User: The target is a DUF1488 domain-containing protein from Burkholderiales.

Target sequence: MSTEAYFHGDSGTVRFWVQLDQAPIGAMVRKETLHYRYRPLAVNDDPLETYRDNAAEIDSAVRRRVAAGSAEPILLRDADIAPRPGAGTGR

Starting antibody Fv, numbered sequentially along each chain: VH: QVQLQQSGAELMKPGASVKISCKSTGYSLTDFELEWIKQRPGHGLEWIGEIIPDIGFINYNEKFKGKATFTADTSSNTAYMQLSSLTFEDSAVYYCARRELSPGSGYKYYWGQGTSVTVSS VL: DIVMTQSPSSLSASLGGRVTITCKASQDIFNRVGWYQHRPGKGPRLLIHYAKYLQPGIPSRFSGGGSGRDYSFNISNLEPEDIATYYCLQRFSTATFGGGTKLEIK

Folding the sequences together gives this model.
């Protein structure tokens, strides 16, 4: 989890870094992407708190983008954190 | 081989607008961030902002909001920066640049040749 | 906006010598700083990424370090090709160049 993550208000993105071998790789996710995936019924949800609560999944999405050939800066798309098939129905 | 080819020098009057182009060859614009940088004579470098054309992401340095406007035409593989309400302080060389950091391949930073804009009465 | 205060603005040194350039950020930037060489007539060249990682093909006489707000860049065994202006660039919050350091060899 990126402890230096922050919300960049002008772009509406959470900025964070995912540790790789040597240097971490920089990534971004839009507050709307976080809201609709994790907090669809909330009002005034905090996108940085949503990132922190779900960092394991979000950071894994960045690693999949890197493995698929994407380079910094990585802006996560809605599809990158969509619910995975077979994830179960346990709430 | 990746190249960024910019439009030619511009001589402009105060109050006018100018549009600088940056054509990418060797790869598509759609998958990568493009940046714009200003270099004034006798001054250092200033980062103007960035665009990721594929997803429509644009982010300006606060100092350049209202001054610079980024667009891109992915069908022609060309990015643009428009500077509005030109003043003498807008006289500079303007660069487009593309960075790429991937695990194992290192950090690549490709620069256009620069576009000189001169604002004079 | 993060301000990068680069020092010195210019310096003169002898061949074979050593120079140190510093950048101080207005807030913590967590090593999100690169060091660039800008020679006249050429585009800037990245030398150091993430405060300390030497880029492929860059001689080991270039090095970087620091943390938090305080970062340094060193050139040892100065050669004539090192005549250039050097910049730090933070990439923690958007991006900000330092004011630059013009290096001359006397």
């Amino acid at each position: 989890m990126s402890t230096e993550a922050y919300f960049h208000g002008d772009s509406g993105t959470v900025r964070f870094w995912v540790q790789l071998d040597q240097a971490p790789i920089g990534a971004m996710v839009r507050k709307e992407t976080l809201h609709y995936r994790y907090r669809p019924l909330a009002v005034n949800d905090d996108p940085l708190e949503t990132y922190r609560d779900n960092a394991a999944e979000i950071d894994s999405a960045v690693r999949r983008r890197v493995a698929a050939g994407s380079a910094e800066p990585i802006l996560l798309r809605d599809a990158d954190i969509a619910p995975r098939p077979g994830a179960g129905t346990g709430r | 081989q990746v190249q960024l080819q910019q439009s030619g020098a511009e001589l402009m009057k105060p109050g006018a607008s100018v549009k600088i182009s940056c054509k990418s060859t060797g790869y598509s614009l759609t998958d990568f961030e493009l940046e714009w940088i200003k270099q004034r004579p006798g001054h250092g470098l200033e980062w103007i902002g960035e665009i990721i054309p594929d997803i429509g992401f644009i982010n300006y340095n606060e100092k350049f909001k209202g001054k610079a406007t980024f667009t891109a035409d992915t069908s022609s593989n060309t990015a643009y920066m428009q500077l509005s309400s030109l003043t003498f302080e807008d006289s500079a060389v303007y660069y487009c640049a593309r960075r790429e950091l991937s695990p194992g391949s290192g950090y690549k930073y490709y620069w256009g040749q620069g576009t000189s804009v001169t604002v004079s009465s | 906006d993060i301000v990068m205060t680069q020092s010195p603005s210019s310096l003169s040194a002898s061949l074979g010598g050593r120079v140190t350039i510093t950048c101080k950020a207005s807030q913590d930037i967590f090593n999100r700083v690169g060091w660039y060489q800008h020679r006249p007539g050429k585009g800037p060249r990245l030398l150091i990424h993430y405060a300390k990682y030497l880029q492929p093909g860059i001689p080991s006489r270039f090095s970087g370090g620091g943390s938090g707000r305080d970062y340094s860049f060193n050139i040892s065994n100065l050669e004539p090709e090192d005549i250039a202006t050097y910049y730090c660039l933070q990439r923690f919050s958007t991006a900000t160049f330092g004011g630059g350091t013009k290096l001359e060899i006397k």

Model: All structures and effects on binding here are computed predictions, not measurements.

User: What happens with heavy-chain leucine 101 to tyrosine and light-chain serine 93 to glutamine?

Model: Together they are predicted to weaken binding. In CDR-H3, Leu101 rests against the target's Glu72 and shares a backbone hydrogen bond with it, whereas Tyr101 only grazes Val66 and Ala71. In CDR-L3, Gln93 sits closer to the target's Tyr6 than serine does. The lost Glu72 bond may be the cost, but neither substitution is isolated.

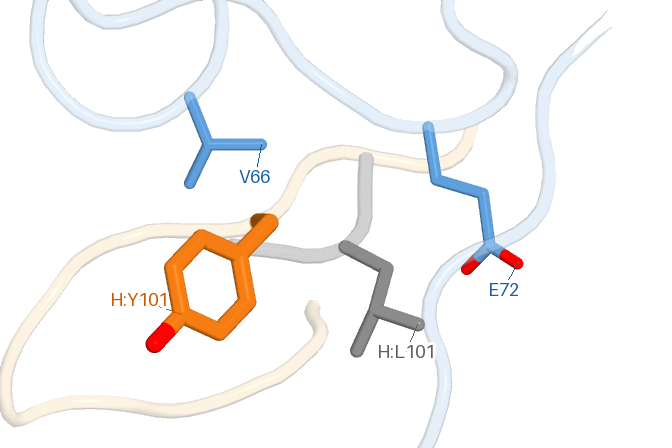
Heavy-chain leucine 101 to tyrosine near Val66 and Glu72, with the old side chain gray, the new one orange and target residues blue. Here and below, any dashes link polar atoms that lie close in one sampled model; the description keeps to bonds found in a majority of the models.

User: And light-chain histidine 49 to tyrosine with arginine 91 to tyrosine?

Model: The pair is predicted to be tolerated, with no clear gain, so the parent sequence stays. Framework His49 only skims the target's Ala23, while Tyr49 lies against it and hydrogen-bonds to Gln22. In CDR-L3, Tyr91 loses arginine's faint contact with the target's Trp17.

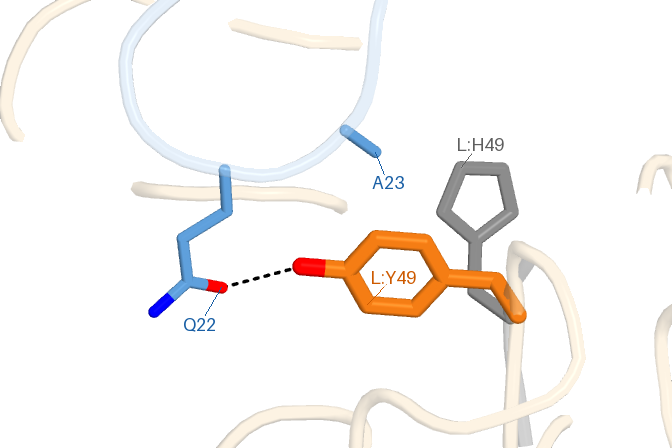
Light-chain histidine 49 to tyrosine, beside target Gln22 and Ala23.

User: What about light-chain phenylalanine 30 to leucine?

Model: This is predicted to be severely damaging. Phe30, in CDR-L1, lies against the target's Glu4, and with leucine no reliable binding pose emerges. The broad, flat ring may supply a fit that a branched side chain cannot.

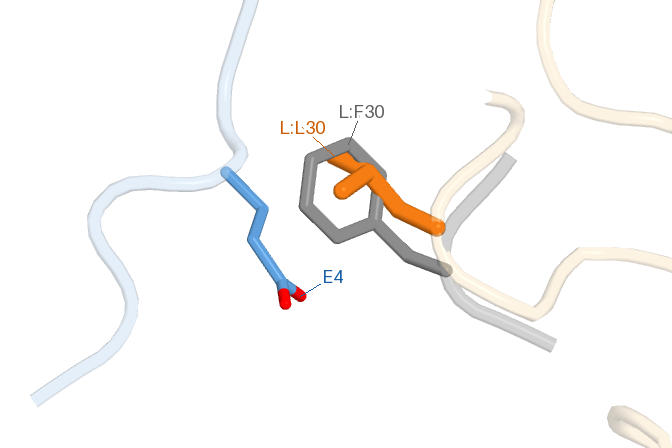
Light-chain phenylalanine 30 to leucine, beside target Glu4.

User: What does heavy-chain leucine 101 to arginine do?

Model: The modelled interaction gets stronger, and this becomes the parent sequence. Arginine keeps leucine's backbone bond to the target's Glu72, adds a salt bridge to it, and hydrogen-bonds to the backbone of Ala23 and Pro24. Heavy-chain Arg99 loses its own Glu72 bridge. A long, positive side chain seems to suit this pairing of an acid with exposed backbone.

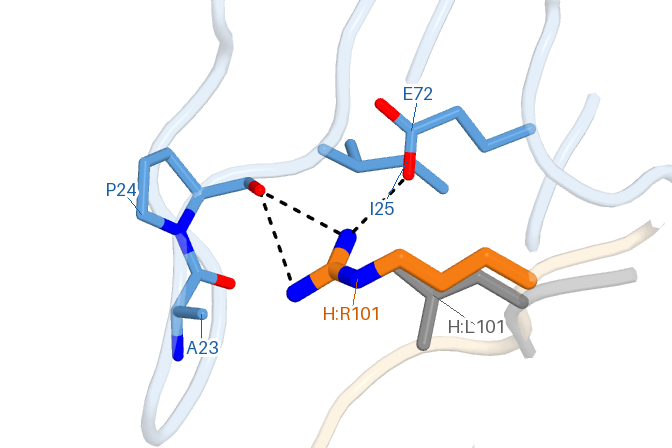
Heavy-chain leucine 101 to arginine, with target Ala23, Pro24, Ile25 and Glu72.

User: How about heavy-chain arginine 101 to phenylalanine with light-chain arginine 32 to leucine?

Model: The predicted effect is negative. Arg101 loses its bridge to the target's Glu72, and Arg32, in CDR-L1, loses its Glu4 bridge and Trp17 contact. The antibody adopts a different pose, with Phe101 against the target's Lys31, Glu32, His35 and Tyr36, and Leu32 against Asp78 and Ala79. Either lost charge could be responsible.

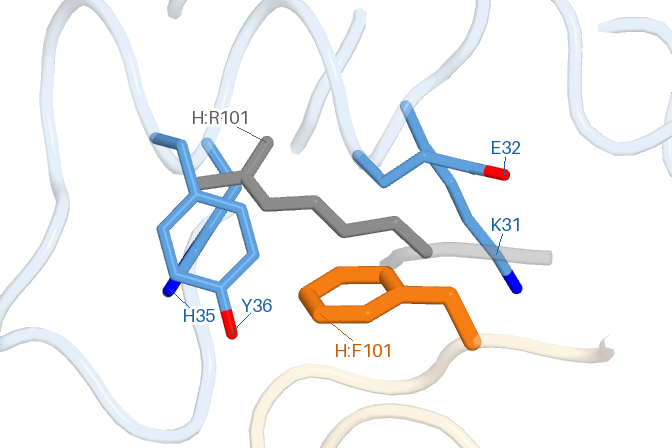
Heavy-chain arginine 101 to phenylalanine, with the parent overlaid on the variant's pose near target Lys31, Glu32, His35 and Tyr36.

User: And heavy-chain aspartate 54 to tyrosine?

Model: That variant is expected to be a weaker binder. Asp54, in CDR-H2, forms a salt bridge with the target's Arg77, which neutral tyrosine merely brushes. Heavy-chain Ile52 also leaves the target's Leu75, though Pro103 gains contact with Ile25. The missing charge pair is a likely cause.

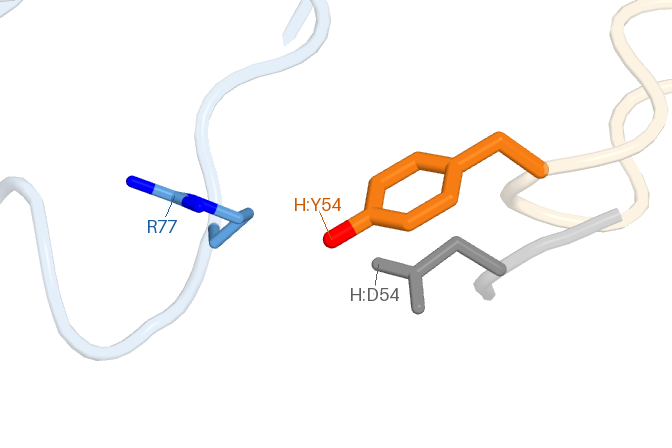
Heavy-chain aspartate 54 to tyrosine, beside target Arg77.

User: What comes of heavy-chain serine 102 to valine with tyrosine 107 to arginine?

Model: The combination is predicted to be advantageous, and both enter the parent sequence. Tyr107 hardly reaches the target's Glu72, but Arg107 forms a salt bridge with it and hydrogen-bonds to the Pro24 backbone. Heavy-chain Ser105 bonds to the Ala23 backbone, while Arg101 gives up its bonds to Ala23 and Pro24. Neither residue at 102 contacts the target steadily, yet valine could shape CDR-H3, so the credit remains open.

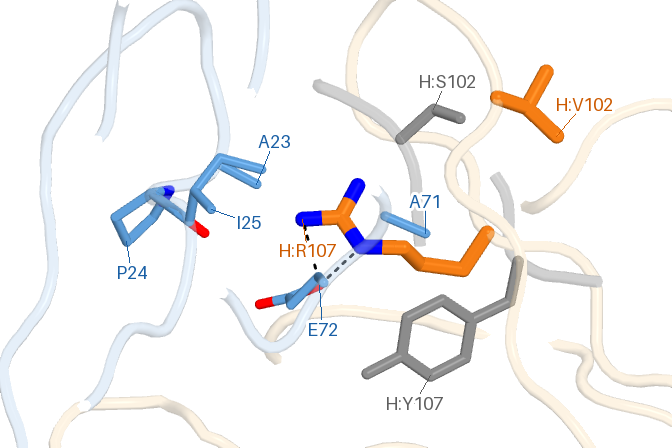
Heavy-chain tyrosine 107 to arginine and serine 102 to valine, with target Ala23, Pro24, Ile25, Ala71 and Glu72.

User: What about heavy-chain isoleucine 55 to valine with light-chain phenylalanine 92 to leucine?

Model: Modelled binding weakens sharply. Val55, in CDR-H2, preserves isoleucine's backbone bond to the target's Arg30 and its contact with Leu75. In CDR-L3, Phe92 spans the target's Glu4, Tyr6 and Trp17, whereas Leu92 holds only Tyr6. Light-chain Arg32 and Tyr50 also lose packing. The missing ring is the likelier cause, though it is not tested alone.

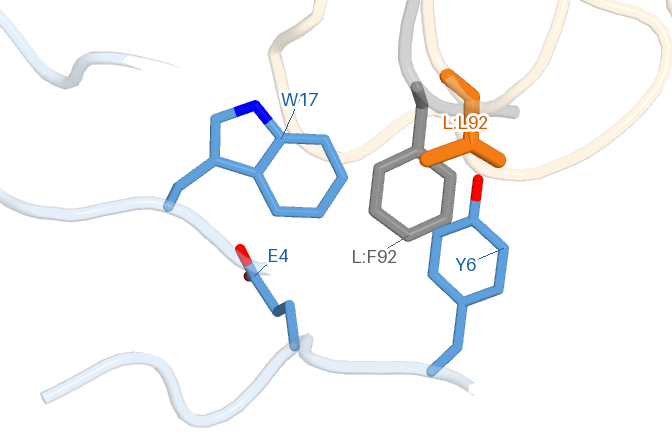
Light-chain phenylalanine 92 to leucine, with target Glu4, Tyr6 and Trp17.

User: And light-chain serine 93 to phenylalanine?

Model: The predicted effect is strongly negative. Ser93 lightly touches the target's Tyr6 and His8, while Phe93 lies against Arg15, Trp17 and the stretch from Gly26 to Met28. The pose shifts, pulling heavy-chain Glu33 off the target's Pro73 and Ile55 off Leu75. The ring apparently finds room only by displacing the antibody.

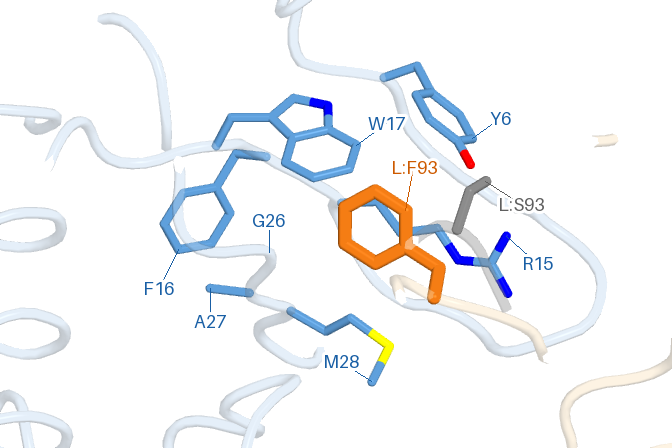
Light-chain serine 93 to phenylalanine, with the parent overlaid on the variant's pose near target Tyr6, Arg15, Trp17 and Met28.

User: How does heavy-chain arginine 101 to leucine fare with light-chain phenylalanine 92 to tyrosine?

Model: This pair is predicted to be damaging. Arg101, which now bridges to the target's Asp21, gives way to a leucine that touches Ile25 and bonds to the Ser70 backbone. Tyr92 keeps phenylalanine's contacts and adds a hydrogen bond to the target's Glu4 backbone. Since arginine outperforms leucine earlier, position 101 is the more plausible cause.

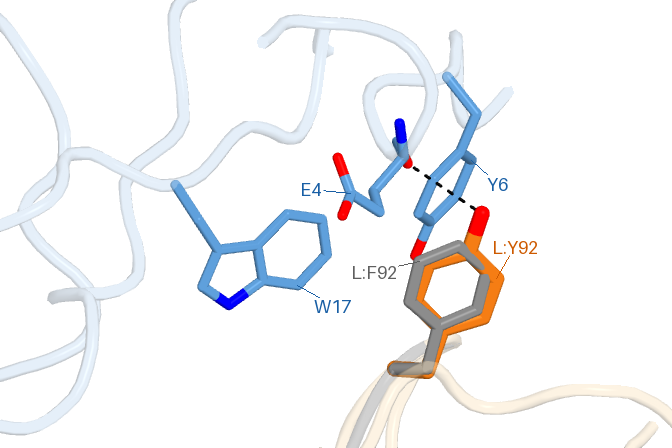
Light-chain phenylalanine 92 to tyrosine, with target Glu4, Tyr6 and Trp17.

User: What about heavy-chain aspartate 31 to phenylalanine with light-chain tyrosine 53 to histidine?

Model: A much weaker binder is expected, with no dependable pose. In the parent sequence, Asp31 in CDR-H1 has no stable target contact, while Tyr53 in CDR-L2 rests on the target's Gln22 and Ala23. Either the added bulk or the smaller ring could be responsible, and the contacts cannot settle which.

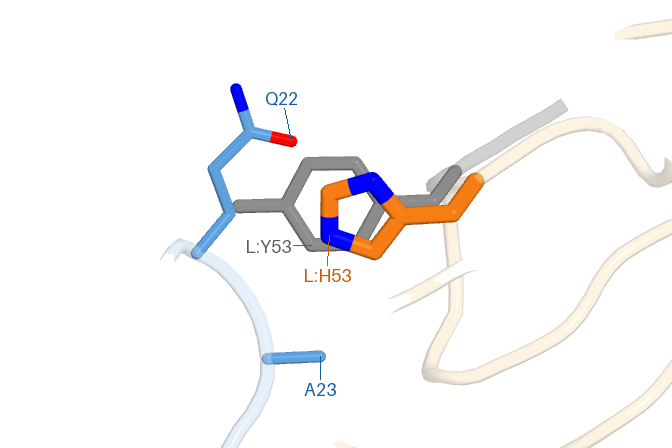
Light-chain tyrosine 53 to histidine, with the variant overlaid on the parent's pose near target Gln22 and Ala23.

User: And heavy-chain isoleucine 55 to valine with light-chain threonine 94 to aspartate?

Model: These are predicted to strengthen binding, and both join the parent sequence. Val55 retains its contacts with the target's Arg30 and Leu75 and also meets Arg77. In CDR-L3, Thr94 simply rests against the target's His8, whereas Asp94 adds a hydrogen bond, a natural pairing of carboxylate and histidine. Neither is isolated, but valine's presence here further implicates Leu92 in the earlier loss.

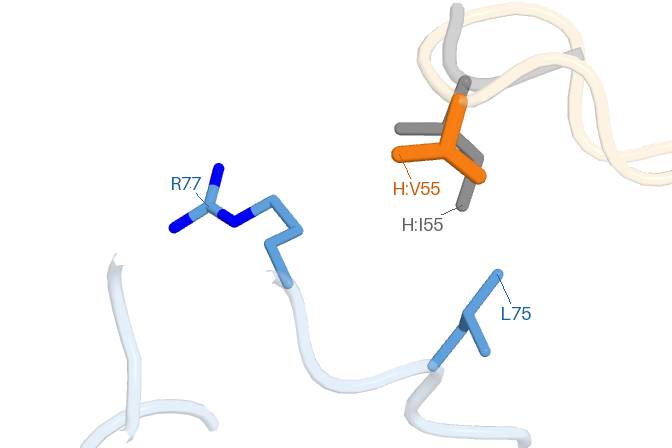
Heavy-chain isoleucine 55 to valine, with target Leu75 and Arg77.

User: What does heavy-chain glycine 104 to aspartate do?

Model: The predicted effect is neutral, and glycine stays. This CDR-H3 position trades a glancing contact with the target's Asp21 for one with Gln22, and heavy-chain Arg107 loses its bond to the target's Pro24. The new charge finds no partner.

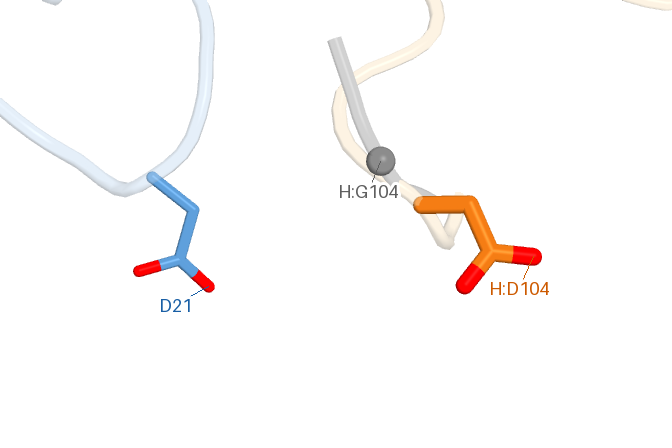
Heavy-chain glycine 104 to aspartate, beside target Asp21.

User: How about light-chain serine 93 to valine?

Model: It is predicted to be tolerated but is not carried forward. Valine sits against the target's Tyr6, which serine only grazes. It is presumably compact enough to avoid the displacement seen with phenylalanine.

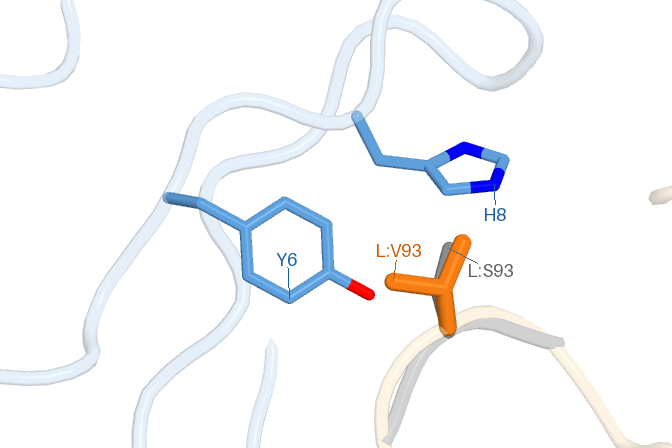
Light-chain serine 93 to valine, with target Tyr6 and His8.

User: And heavy-chain leucine 29 to isoleucine?

Model: Modelled binding is essentially unchanged, so leucine remains. Leu29, in CDR-H1, touches the target's Gly69, while isoleucine makes no lasting contact, suggesting that this contact contributes little.

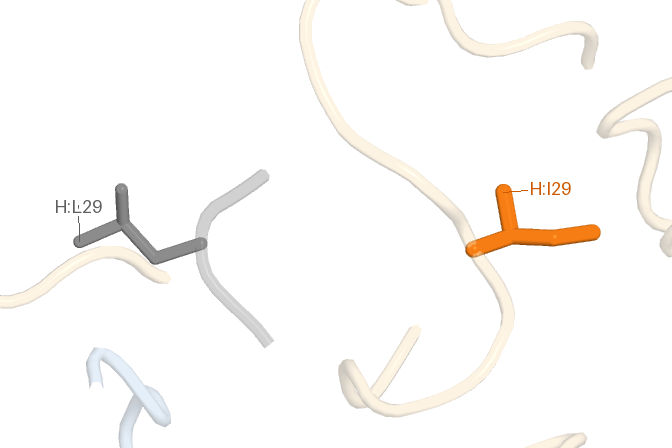
Heavy-chain leucine 29 to isoleucine, with the parent overlaid on the variant's pose and no target residue close enough to draw.

User: Which design is best overall?

Model: The one carrying heavy-chain Val55, Arg101, Val102 and Arg107 with light-chain Asp94. It is expected to bind far more strongly than the starting antibody, and its interface is confidently predicted.

Its sequence is: VH: QVQLQQSGAELMKPGASVKISCKSTGYSLTDFELEWIKQRPGHGLEWIGEIIPDVGFINYNEKFKGKATFTADTSSNTAYMQLSSLTFEDSAVYYCARRERVPGSGRKYYWGQGTSVTVSS VL: DIVMTQSPSSLSASLGGRVTITCKASQDIFNRVGWYQHRPGKGPRLLIHYAKYLQPGIPSRFSGGGSGRDYSFNISNLEPEDIATYYCLQRFSDATFGGGTKLEIK

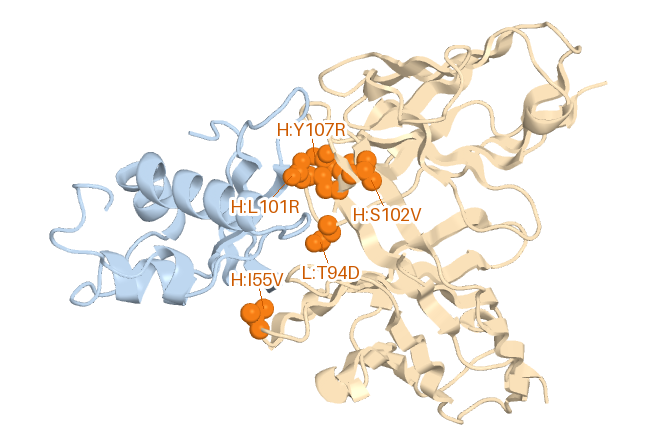
The final complex, with the target pale blue, the binder pale orange and side chains that differ from the start as orange spheres.

User: What does this target want from a binder?

Model: The predictions favor positive charge in CDR-H3. Heavy-chain Arg107 engages the target's Glu72 and Pro24 backbone, and arginine is preferred at 101, although its contacts vary and are not prominent in the final model. Heavy-chain Ile52, Val55 and Phe57 give hydrophobic cover to the target's Leu75. Acidic residues suit heavy-chain 54, near the target's Arg77, and apparently 31, which finally pairs with Arg65.

In the light chain, the predictions favor aromatic rings at 30 and 92 and arginine at 32, around the target's Glu4, Tyr6 and Trp17. Tyr50 and Tyr53 cover the target's loop from Gln22 to Pro24, and Asp94 bonds to His8. Support for positions 32, 53, 92 and 94 comes from paired substitutions and is less certain.

The changes to avoid are leucine in place of those rings, a bulky ring at light-chain 93, and uncharged replacements for residues that form salt bridges. Extra contacts seem to offer little when they move the antibody out of its pose.